Researcher: The site on this Streptomyces STAS domain-containing protein includes a loop glycine between two helical stretches, a spot where a binder can get close to bare backbone.

The target sequence is MATSGFLRQALEIGADGSTGRLVLDFSGVIFMDSSGISVLAAARRDAASAGGWIRMASLRAPARRVVEIVGLDTVIPCYPTLSRALLS

The starting antibody Fv is VH: EVQLVESGGGLVQPGGSLRLSCAASGYTFSFLRNNWVRQAPGKGLEWVGWINLVKGEATYAADFKRRFTFSLDTSKSTAYLQMNSLRAEDTAVYYCAKFTIEEDEDTPFSLVWGQGTLVTVSS VL: DIQLTQSPSSLSASVGDRVTITCSASQDVDIFLNWYQQKPGKAPKVLIYFADSLQSGVPSRFSGSGSGTDFTLTISSLQPEDFATYYCQQIGPHVQTFGQGTKVEIK

Structure prediction before any mutation:
Amino acid sequence: MATSGFLRQALEIGADGSTGRLVLDFSGVIFMDSSGISVLAAARRDAASAGGWIRMASLRAPARRVVEIVGLDTVIPCYPTLSRALLS
Amino acid sequence: EVQLVESGGGLVQPGGSLRLSCAASGYTFSFLRNNWVRQAPGKGLEWVGWINLVKGEATYAADFKRRFTFSLDTSKSTAYLQMNSLRAEDTAVYYCAKFTIEEDEDTPFSLVWGQGTLVTVSS
Amino acid sequence: DIQLTQSPSSLSASVGDRVTITCSASQDVDIFLNWYQQKPGKAPKVLIYFADSLQSGVPSRFSGSGSGTDFTLTISSLQPEDFATYYCQQIGPHVQTFGQGTKVEIK
């Protein structure tokens, strides 16, 4: 629902059922709307409740502008590449 | 029901200073990126700027860069607008606005505005 | 800065009319345009964000469309409570701007 491009790779990386750790790869995401923002905020809440975290990687300009305009980047860390999101 | 409440407006003489506050209430999850907008009496809306207070990054409309400064107290969910060297033309209602999400993943994403605080700059 | 020009600057219409207001941007703003309603003495009320997304609680007679430089706010059947001034705003990661406003009066 968030976008026509959908989250492309490894919606859950490092998740072993006990950590709630997610790295979301946005390299295939062309567009993002308000329902996508709501889903991401809920995912952050769920990850935090499990003692984990959520990170976004490889936002393209259109989706990145939405994230920045609404301020979602102030609560979910954003990285330019998947590699950097995984190394942090 | 997220609410933004501006405060700190009032009467000030030219050359004076005021600090406005924008407090968020009624919700526990909110983005830390705030916009400020003003409206002079009988005039249209004018964007003052916005701030990302996690990174300390702010963007101001050109007319305000030298005299206005944004800040945030994240522990209080409060944004501040410091206005210095005030002029009669700064007389306006000042609003804050931000995007919010109320409670859960089914809760509508929304853009919330405060009701404004009046600043009057007059001798 | 990106200039937004609203058309018309004012209009008169009857209850039940379809009202269309346009906003033209001097540069491409993609979908990053909001619409607001403001009644005298009141704070602006958000109608539409991101060109076509209806704010929660806003009646479905309001709709937005467009992308790039040309945007439209439509009221499908004007109601007495829709007498107001309407503004567009381009929103982006840099300097944002508002249109000059469109005053809608009831005949």

What does the antibody face?

Modeller: That glycine is Gly71. Nearby lie the target's hydrophobic Ile69, Val70, Leu72 and Val75 and acidic Glu68 and Asp73, while another helix contributes Ser34, Ile37 and Ala41. Antibody residues are labelled VH or VL and numbered sequentially along each chain; all others belong to the target. Every structure and binding outcome here is a computational estimate, with nothing measured.

Researcher: What happens with VH Arg33Lys and VL Phe32Tyr?

Modeller: The pair is predicted to be neutral. Lysine loses arginine's salt bridge to Asp73, but keeps a hydrogen bond to the Glu68 backbone and adds one to that of Ile69, which may compensate. VL Tyr32 covers Arg65, Val66 and Ile69 as phenylalanine does. The starting design remains the running best.

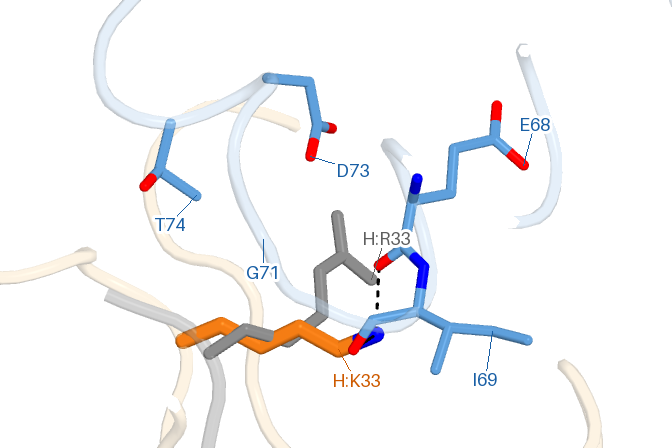
VH Arg33Lys near target Glu68, Ile69 and Asp73, with the old side chain gray, the new one orange and target residues blue. Each close-up shows one of several predicted models, with close polar atoms joined by dashes; the text counts only contacts that most of the models share.

Researcher: And VH Val54Ala, in CDR-H2?

Modeller: It is also predicted to be neutral, and is not kept. Alanine still touches Thr74, so valine's extra methyl groups seem to contribute little.

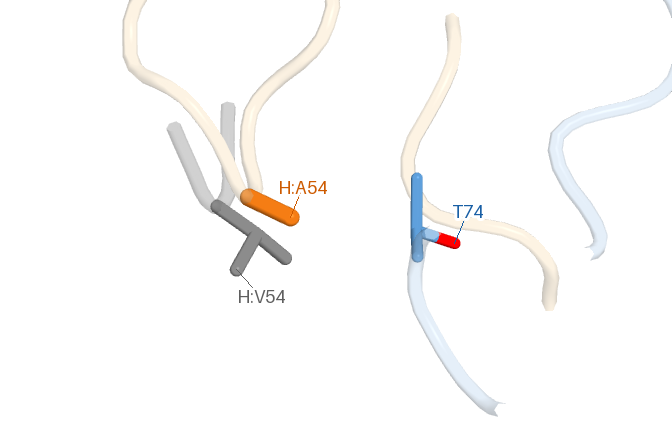
VH Val54Ala beside target Thr74.

Researcher: What about VH Phe31Tyr with VH Asp104Leu?

Modeller: This variant is predicted to be deleterious, and its placement on the target is uncertain. VH Phe31 rests against Val70, Gly71, Leu72 and Val75, a largely nonpolar patch that may have no room or partner for a hydroxyl. VH Asp104 has no consistent target contact, though its mutation could still contribute.

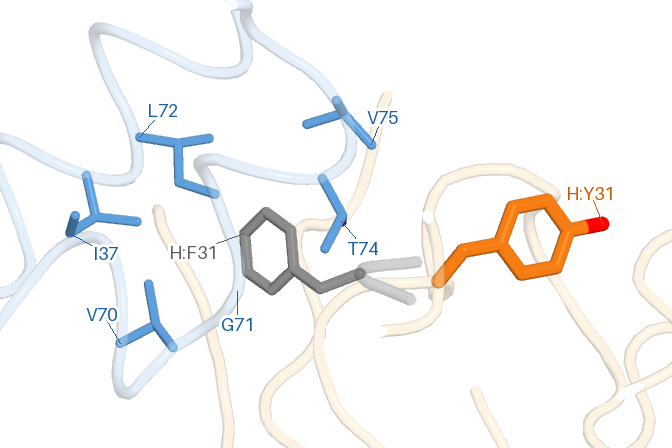
VH Phe31Tyr, overlaid on the earlier design's pose, near target Val70, Gly71, Leu72 and Val75.

Researcher: How do VH Phe29Trp and VH Arg33Met fare?

Modeller: They come out neutral in the prediction, so neither is retained. Tryptophan keeps Arg44 but leaves Ala41 and Val75. Methionine touches only Gly71, giving up arginine's polar bonds. VH Phe31 also loses Val75, and VH Leu32 its backbone hydrogen bond to Thr74. The contacts don't explain why these losses are tolerated.

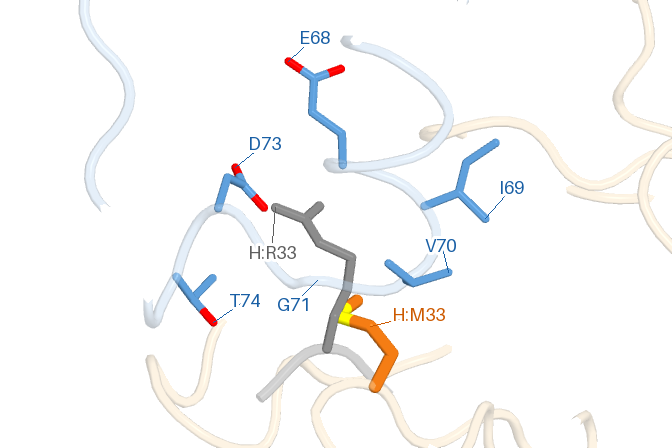
VH Arg33Met near target Glu68, Gly71 and Asp73.

Researcher: Suppose VH Phe109Tyr is combined with VL Phe50Tyr.

Modeller: The predicted effect is deleterious, with no reliable binding geometry. VH Phe109 lies against Ser34, Ile37 and Val70, and VL Phe50 against Val66 and Val70. Burying a hydroxyl on such greasy surfaces costs it its bonds to water, a plausible penalty at either position.

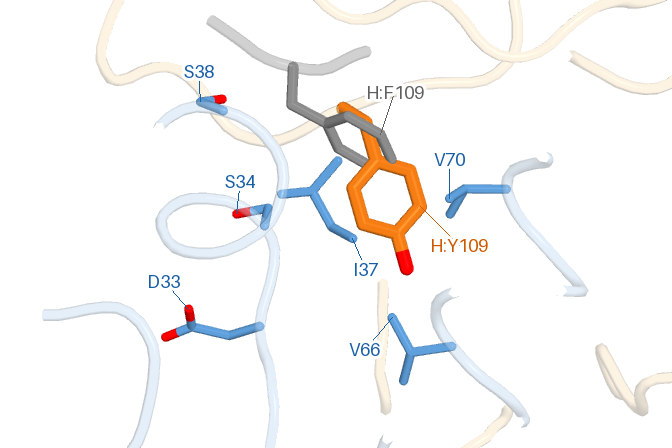
VH Phe109Tyr, overlaid on the earlier design's pose, near target Ser34, Ile37 and Val70.

Researcher: What does VH Phe31Ile do by itself?

Modeller: It is predicted to be deleterious, and the complex is no longer modelled with confidence. Isoleucine is hydrophobic too, so shape may be the issue: branching right next to the backbone could prevent it from settling where the ring meets Gly71 and Leu72.

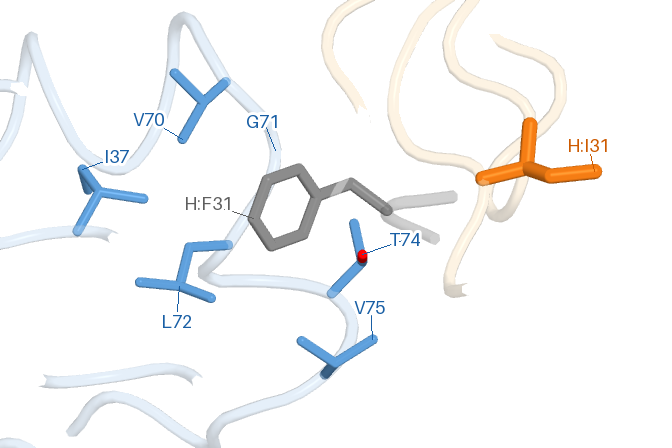
VH Phe31Ile near target Val70, Gly71, Leu72 and Val75.

Researcher: And VH Phe109Leu, in CDR-H3?

Modeller: This mutation is predicted to be beneficial, and the variant becomes the running best. Leucine meets the same Ser34, Ile37 and Val70 as phenylalanine. The contacts alone don't explain the gain, but a smaller, flexible hydrophobe may fit between the two helices more comfortably than a rigid ring.

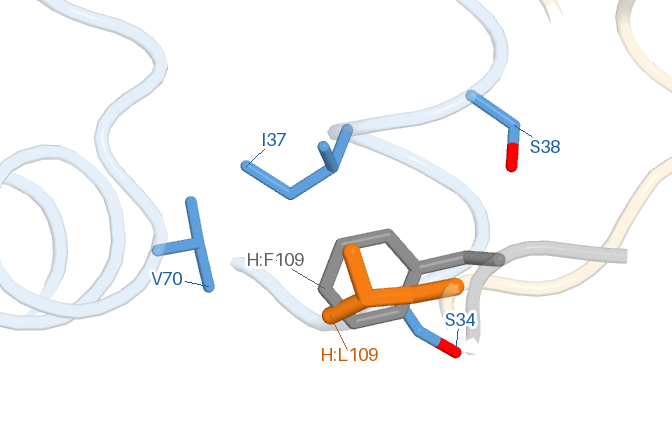
VH Phe109Leu among target Ser34, Ile37, Ser38 and Val70.

Researcher: On that background, what of VH Arg33Gln and VH Pro108Ile?

Modeller: Together they are predicted to be beneficial, and both enter the running best. Glutamine trades arginine's contacts with Glu68, Gly71 and Asp73 for contact with Val70 and a hydrogen bond to its backbone. VH Ile108 only grazes Ser38, as proline does. Elsewhere, VH Lys55 gains a salt bridge to Glu68 and VH Thr107 reaches Ala41 and Ala42, while VH Glu103 loses a backbone hydrogen bond to Arg45. The shorter amide may suit the target's backbone, or removing proline may let CDR-H3 resettle; the two can't be separated.

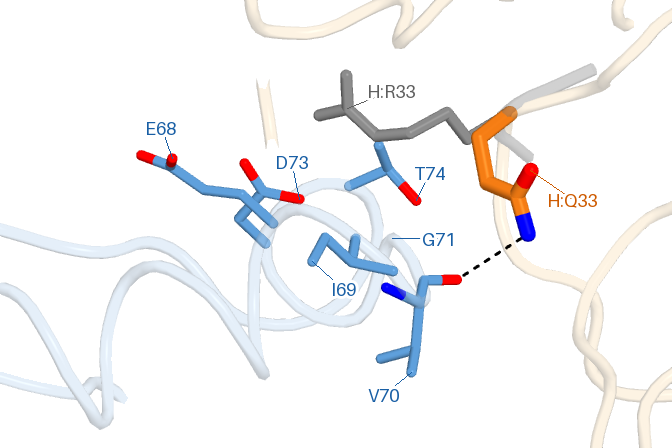
VH Arg33Gln near target Glu68, Val70, Gly71 and Asp73.

Researcher: What follows from VH Phe31Pro with VL Phe32His?

Modeller: A deleterious result is predicted. Proline keeps Val70 and Gly71 but loses Leu72 and Val75. Histidine retains Arg65 while losing Val66 and Ile69, and VH Phe29 leaves Ala41. Reduced hydrophobic coverage probably outweighs the new contacts, such as VH Trp50 with Glu68, though either mutation could be responsible.

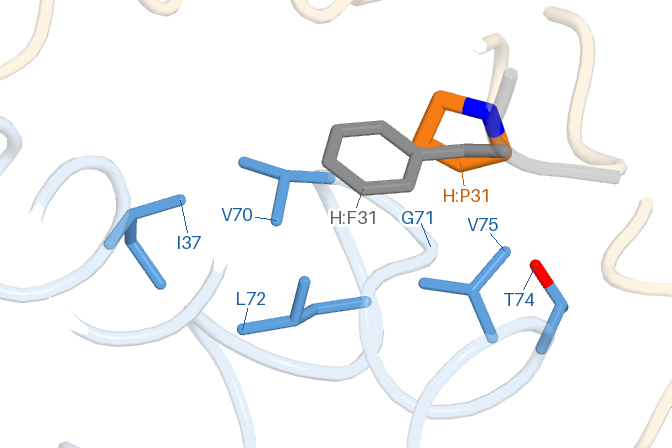
VH Phe31Pro near target Val70, Gly71, Leu72 and Val75.

Researcher: How about VH Ser30Pro?

Modeller: That is predicted to be neutral and is left out. Proline sits against Val75, which serine only brushes, and VH Trp50 picks up Glu68. Losses may offset this: VH Thr107 leaves Ala42, VL Phe32 leaves Ile69 and VL Pro93 leaves Arg65.

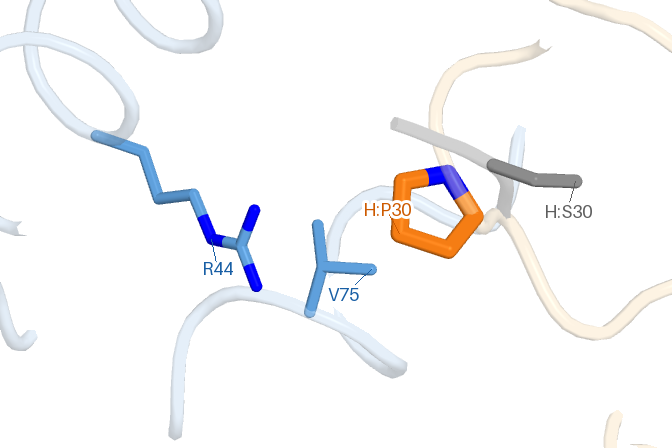
VH Ser30Pro near target Arg44 and Val75.

Researcher: What is expected of VH Lys55Arg with VH Leu109Ser?

Modeller: The variant is predicted to be strongly deleterious, with no dependable placement. Arginine preserves the positive charge that pairs with Glu68, whereas small, polar serine cannot replace leucine's hydrophobic cover of Ile37 and Val70. I suspect the serine, although neither mutation is tested alone.

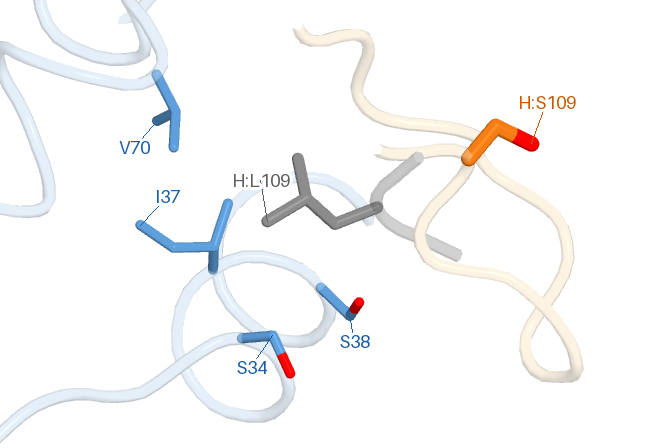
VH Leu109Ser, overlaid on the earlier design's pose, near target Ser34, Ile37, Ser38 and Val70.

Researcher: And VH Asn52Val together with VH Val54Asp?

Modeller: The prediction is neutral, leaving the running best unchanged. VH Asn52 hydrogen-bonds to Asp73 and the Glu68 backbone; valine can do neither and just skims Thr74. VH Asp54 keeps Thr74 but loses Asp73, perhaps through charge repulsion, and VH Thr107 loses Ala41. Why this costs so little is unclear from the contacts.

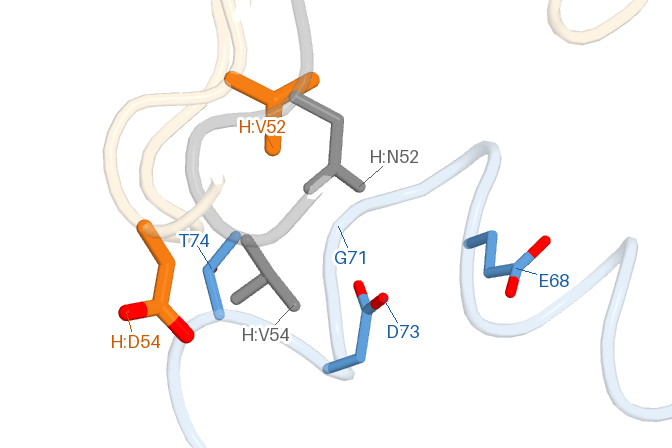
VH Asn52Val and VH Val54Asp near target Glu68, Asp73 and Thr74.

Researcher: What about VH Phe31Leu with VH Val54Ala?

Modeller: This pair is predicted to be beneficial, and both mutations join the running best. Leucine keeps Gly71 and Leu72 while releasing Val70 and Val75, and alanine preserves valine's contacts with Asp73 and Thr74. VH Gln33 gains Gly71 and VH Trp50 gains Glu68, although some contacts go, including the backbone hydrogen bond from VH Leu109 to Ser38.

Leucine branches farther from the backbone than isoleucine and, unlike tyrosine or proline, is both wholly nonpolar and flexible, so it may nestle better by the glycine. The alanine's earlier neutral result points toward leucine, but that comes from a different background.

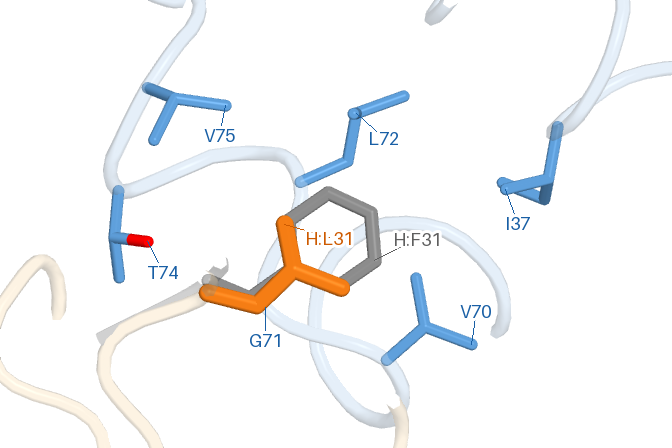
VH Phe31Leu near target Val70, Gly71, Leu72 and Val75.

Researcher: In the light chain, what do VL Ile31Tyr and VL His94Tyr do?

Modeller: They are predicted to be neutral and are not carried forward. VL Tyr31 keeps isoleucine's contact with the target's Phe31, extends to Pro62 and Val66, and hydrogen-bonds to the Met32 backbone, all without an evident advantage. VL position 94 stays out of regular contact with either side chain.

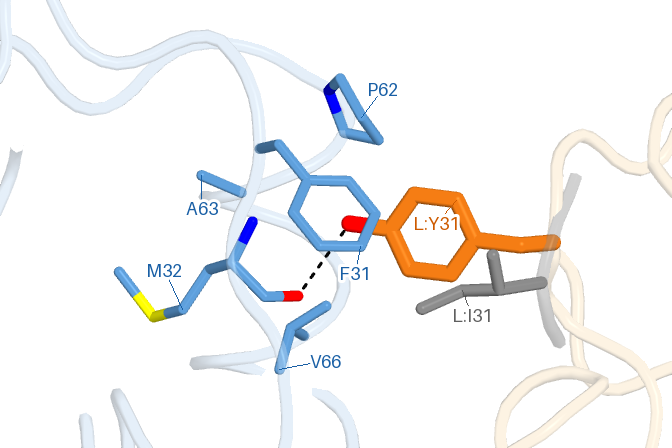
VL Ile31Tyr near target Phe31, Met32, Pro62 and Val66.

Researcher: And VL His94Tyr alone?

Modeller: Neutral again in the prediction, so histidine stays. Neither residue engages the target consistently. This makes it less likely that the mutation is masking a benefit from VL Ile31Tyr.

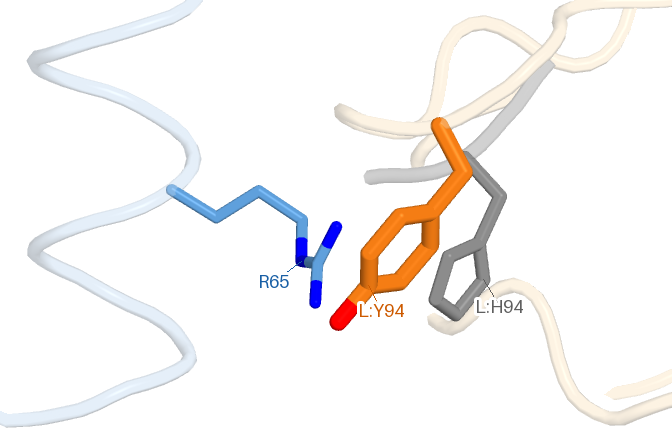
VL His94Tyr with target Arg65.

Researcher: What happens with VH Ile101Val and VH Leu109Ala?

Modeller: Shortening both is predicted to be deleterious. Valine still touches Ala41, but alanine keeps only Ile37, losing Ser34 and Val70. VH Leu31 picks up Val70 and VL Phe32 regains Ile69, apparently without making up the difference. A gap left by leucine would fit the serine variant too, though valine's share is unknown.

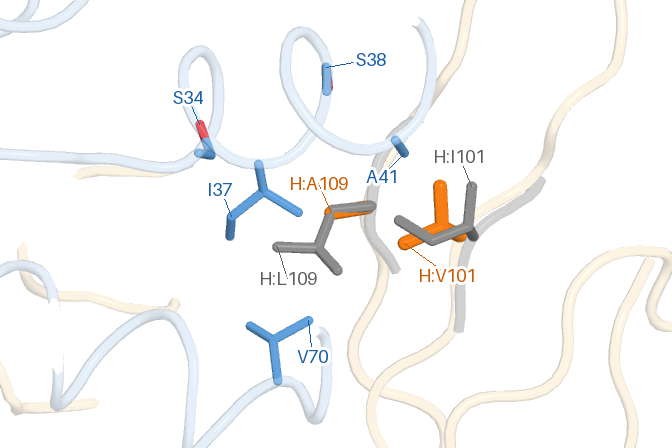
VH Ile101Val and VH Leu109Ala near target Ser34, Ile37, Ala41 and Val70.

Researcher: How does VH Glu103Arg fare with VL Ile31Tyr?

Modeller: The combination is predicted to be neutral and is not adopted. Arginine loses glutamate's salt bridge to Arg45, as expected when like charges meet, and finds no lasting partner. VH Thr107 trades its hydrogen bond to Arg45 for one to the Ser38 backbone. VL Tyr31 again adds Pro62, Val66 and the Met32 backbone. Either the changes cancel or the salt bridge matters little.

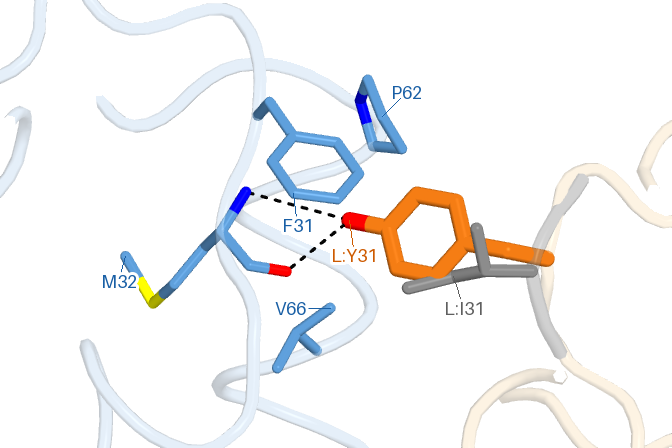
VL Ile31Tyr beside target Phe31, Met32, Pro62 and Val66.

Researcher: Which design comes out best overall?

Modeller: The one carrying VH Phe31Leu, Arg33Gln, Val54Ala, Pro108Ile and Phe109Leu, with VL unchanged. Its interface is confidently modelled, and it is predicted to bind far better than the start.

Its sequence is VH: EVQLVESGGGLVQPGGSLRLSCAASGYTFSLLQNNWVRQAPGKGLEWVGWINLAKGEATYAADFKRRFTFSLDTSKSTAYLQMNSLRAEDTAVYYCAKFTIEEDEDTILSLVWGQGTLVTVSS VL: DIQLTQSPSSLSASVGDRVTITCSASQDVDIFLNWYQQKPGKAPKVLIYFADSLQSGVPSRFSGSGSGTDFTLTISSLQPEDFATYYCQQIGPHVQTFGQGTKVEIK

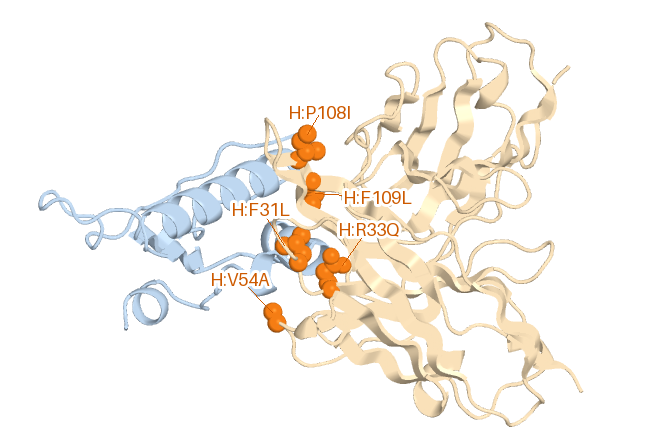
The whole final complex, with the target pale blue, the binder pale orange and side chains that differ from the start as orange spheres.

Researcher: So what does this target want from a binder?

Modeller: The predictions favor well-fitted hydrophobic side chains, particularly leucine at VH 109 against Ile37 and Val70, and probably leucine at VH 31 against Gly71 and Leu72. Aromatics surround them: VH Phe29 on Ala41 and Val75, VH Trp50 and VH Phe99 on Ile69, and VL Phe32 and VL Phe50 on Val66. VH 33 tolerates several side chains, with glutamine bonding to the Val70 backbone in the favored design, alongside isoleucine at VH 108.

Polar partners complete the interface, including VH Lys55 with Glu68, VH Asn52 with Asp73 and VH Glu103 with Arg45, though the latter two appear replaceable. Alanine suffices at VH 54, and extra contacts from VL 31 bring no predicted gain.

The predictions argue against isoleucine at VH 31. From paired mutations, and so less firmly, they also disfavor tyrosine or proline there, and tyrosine, serine or alanine at VH 109. At these two positions, the modelled interface seems to reward a nonpolar side chain of suitable size and shape more than a longer list of contacts.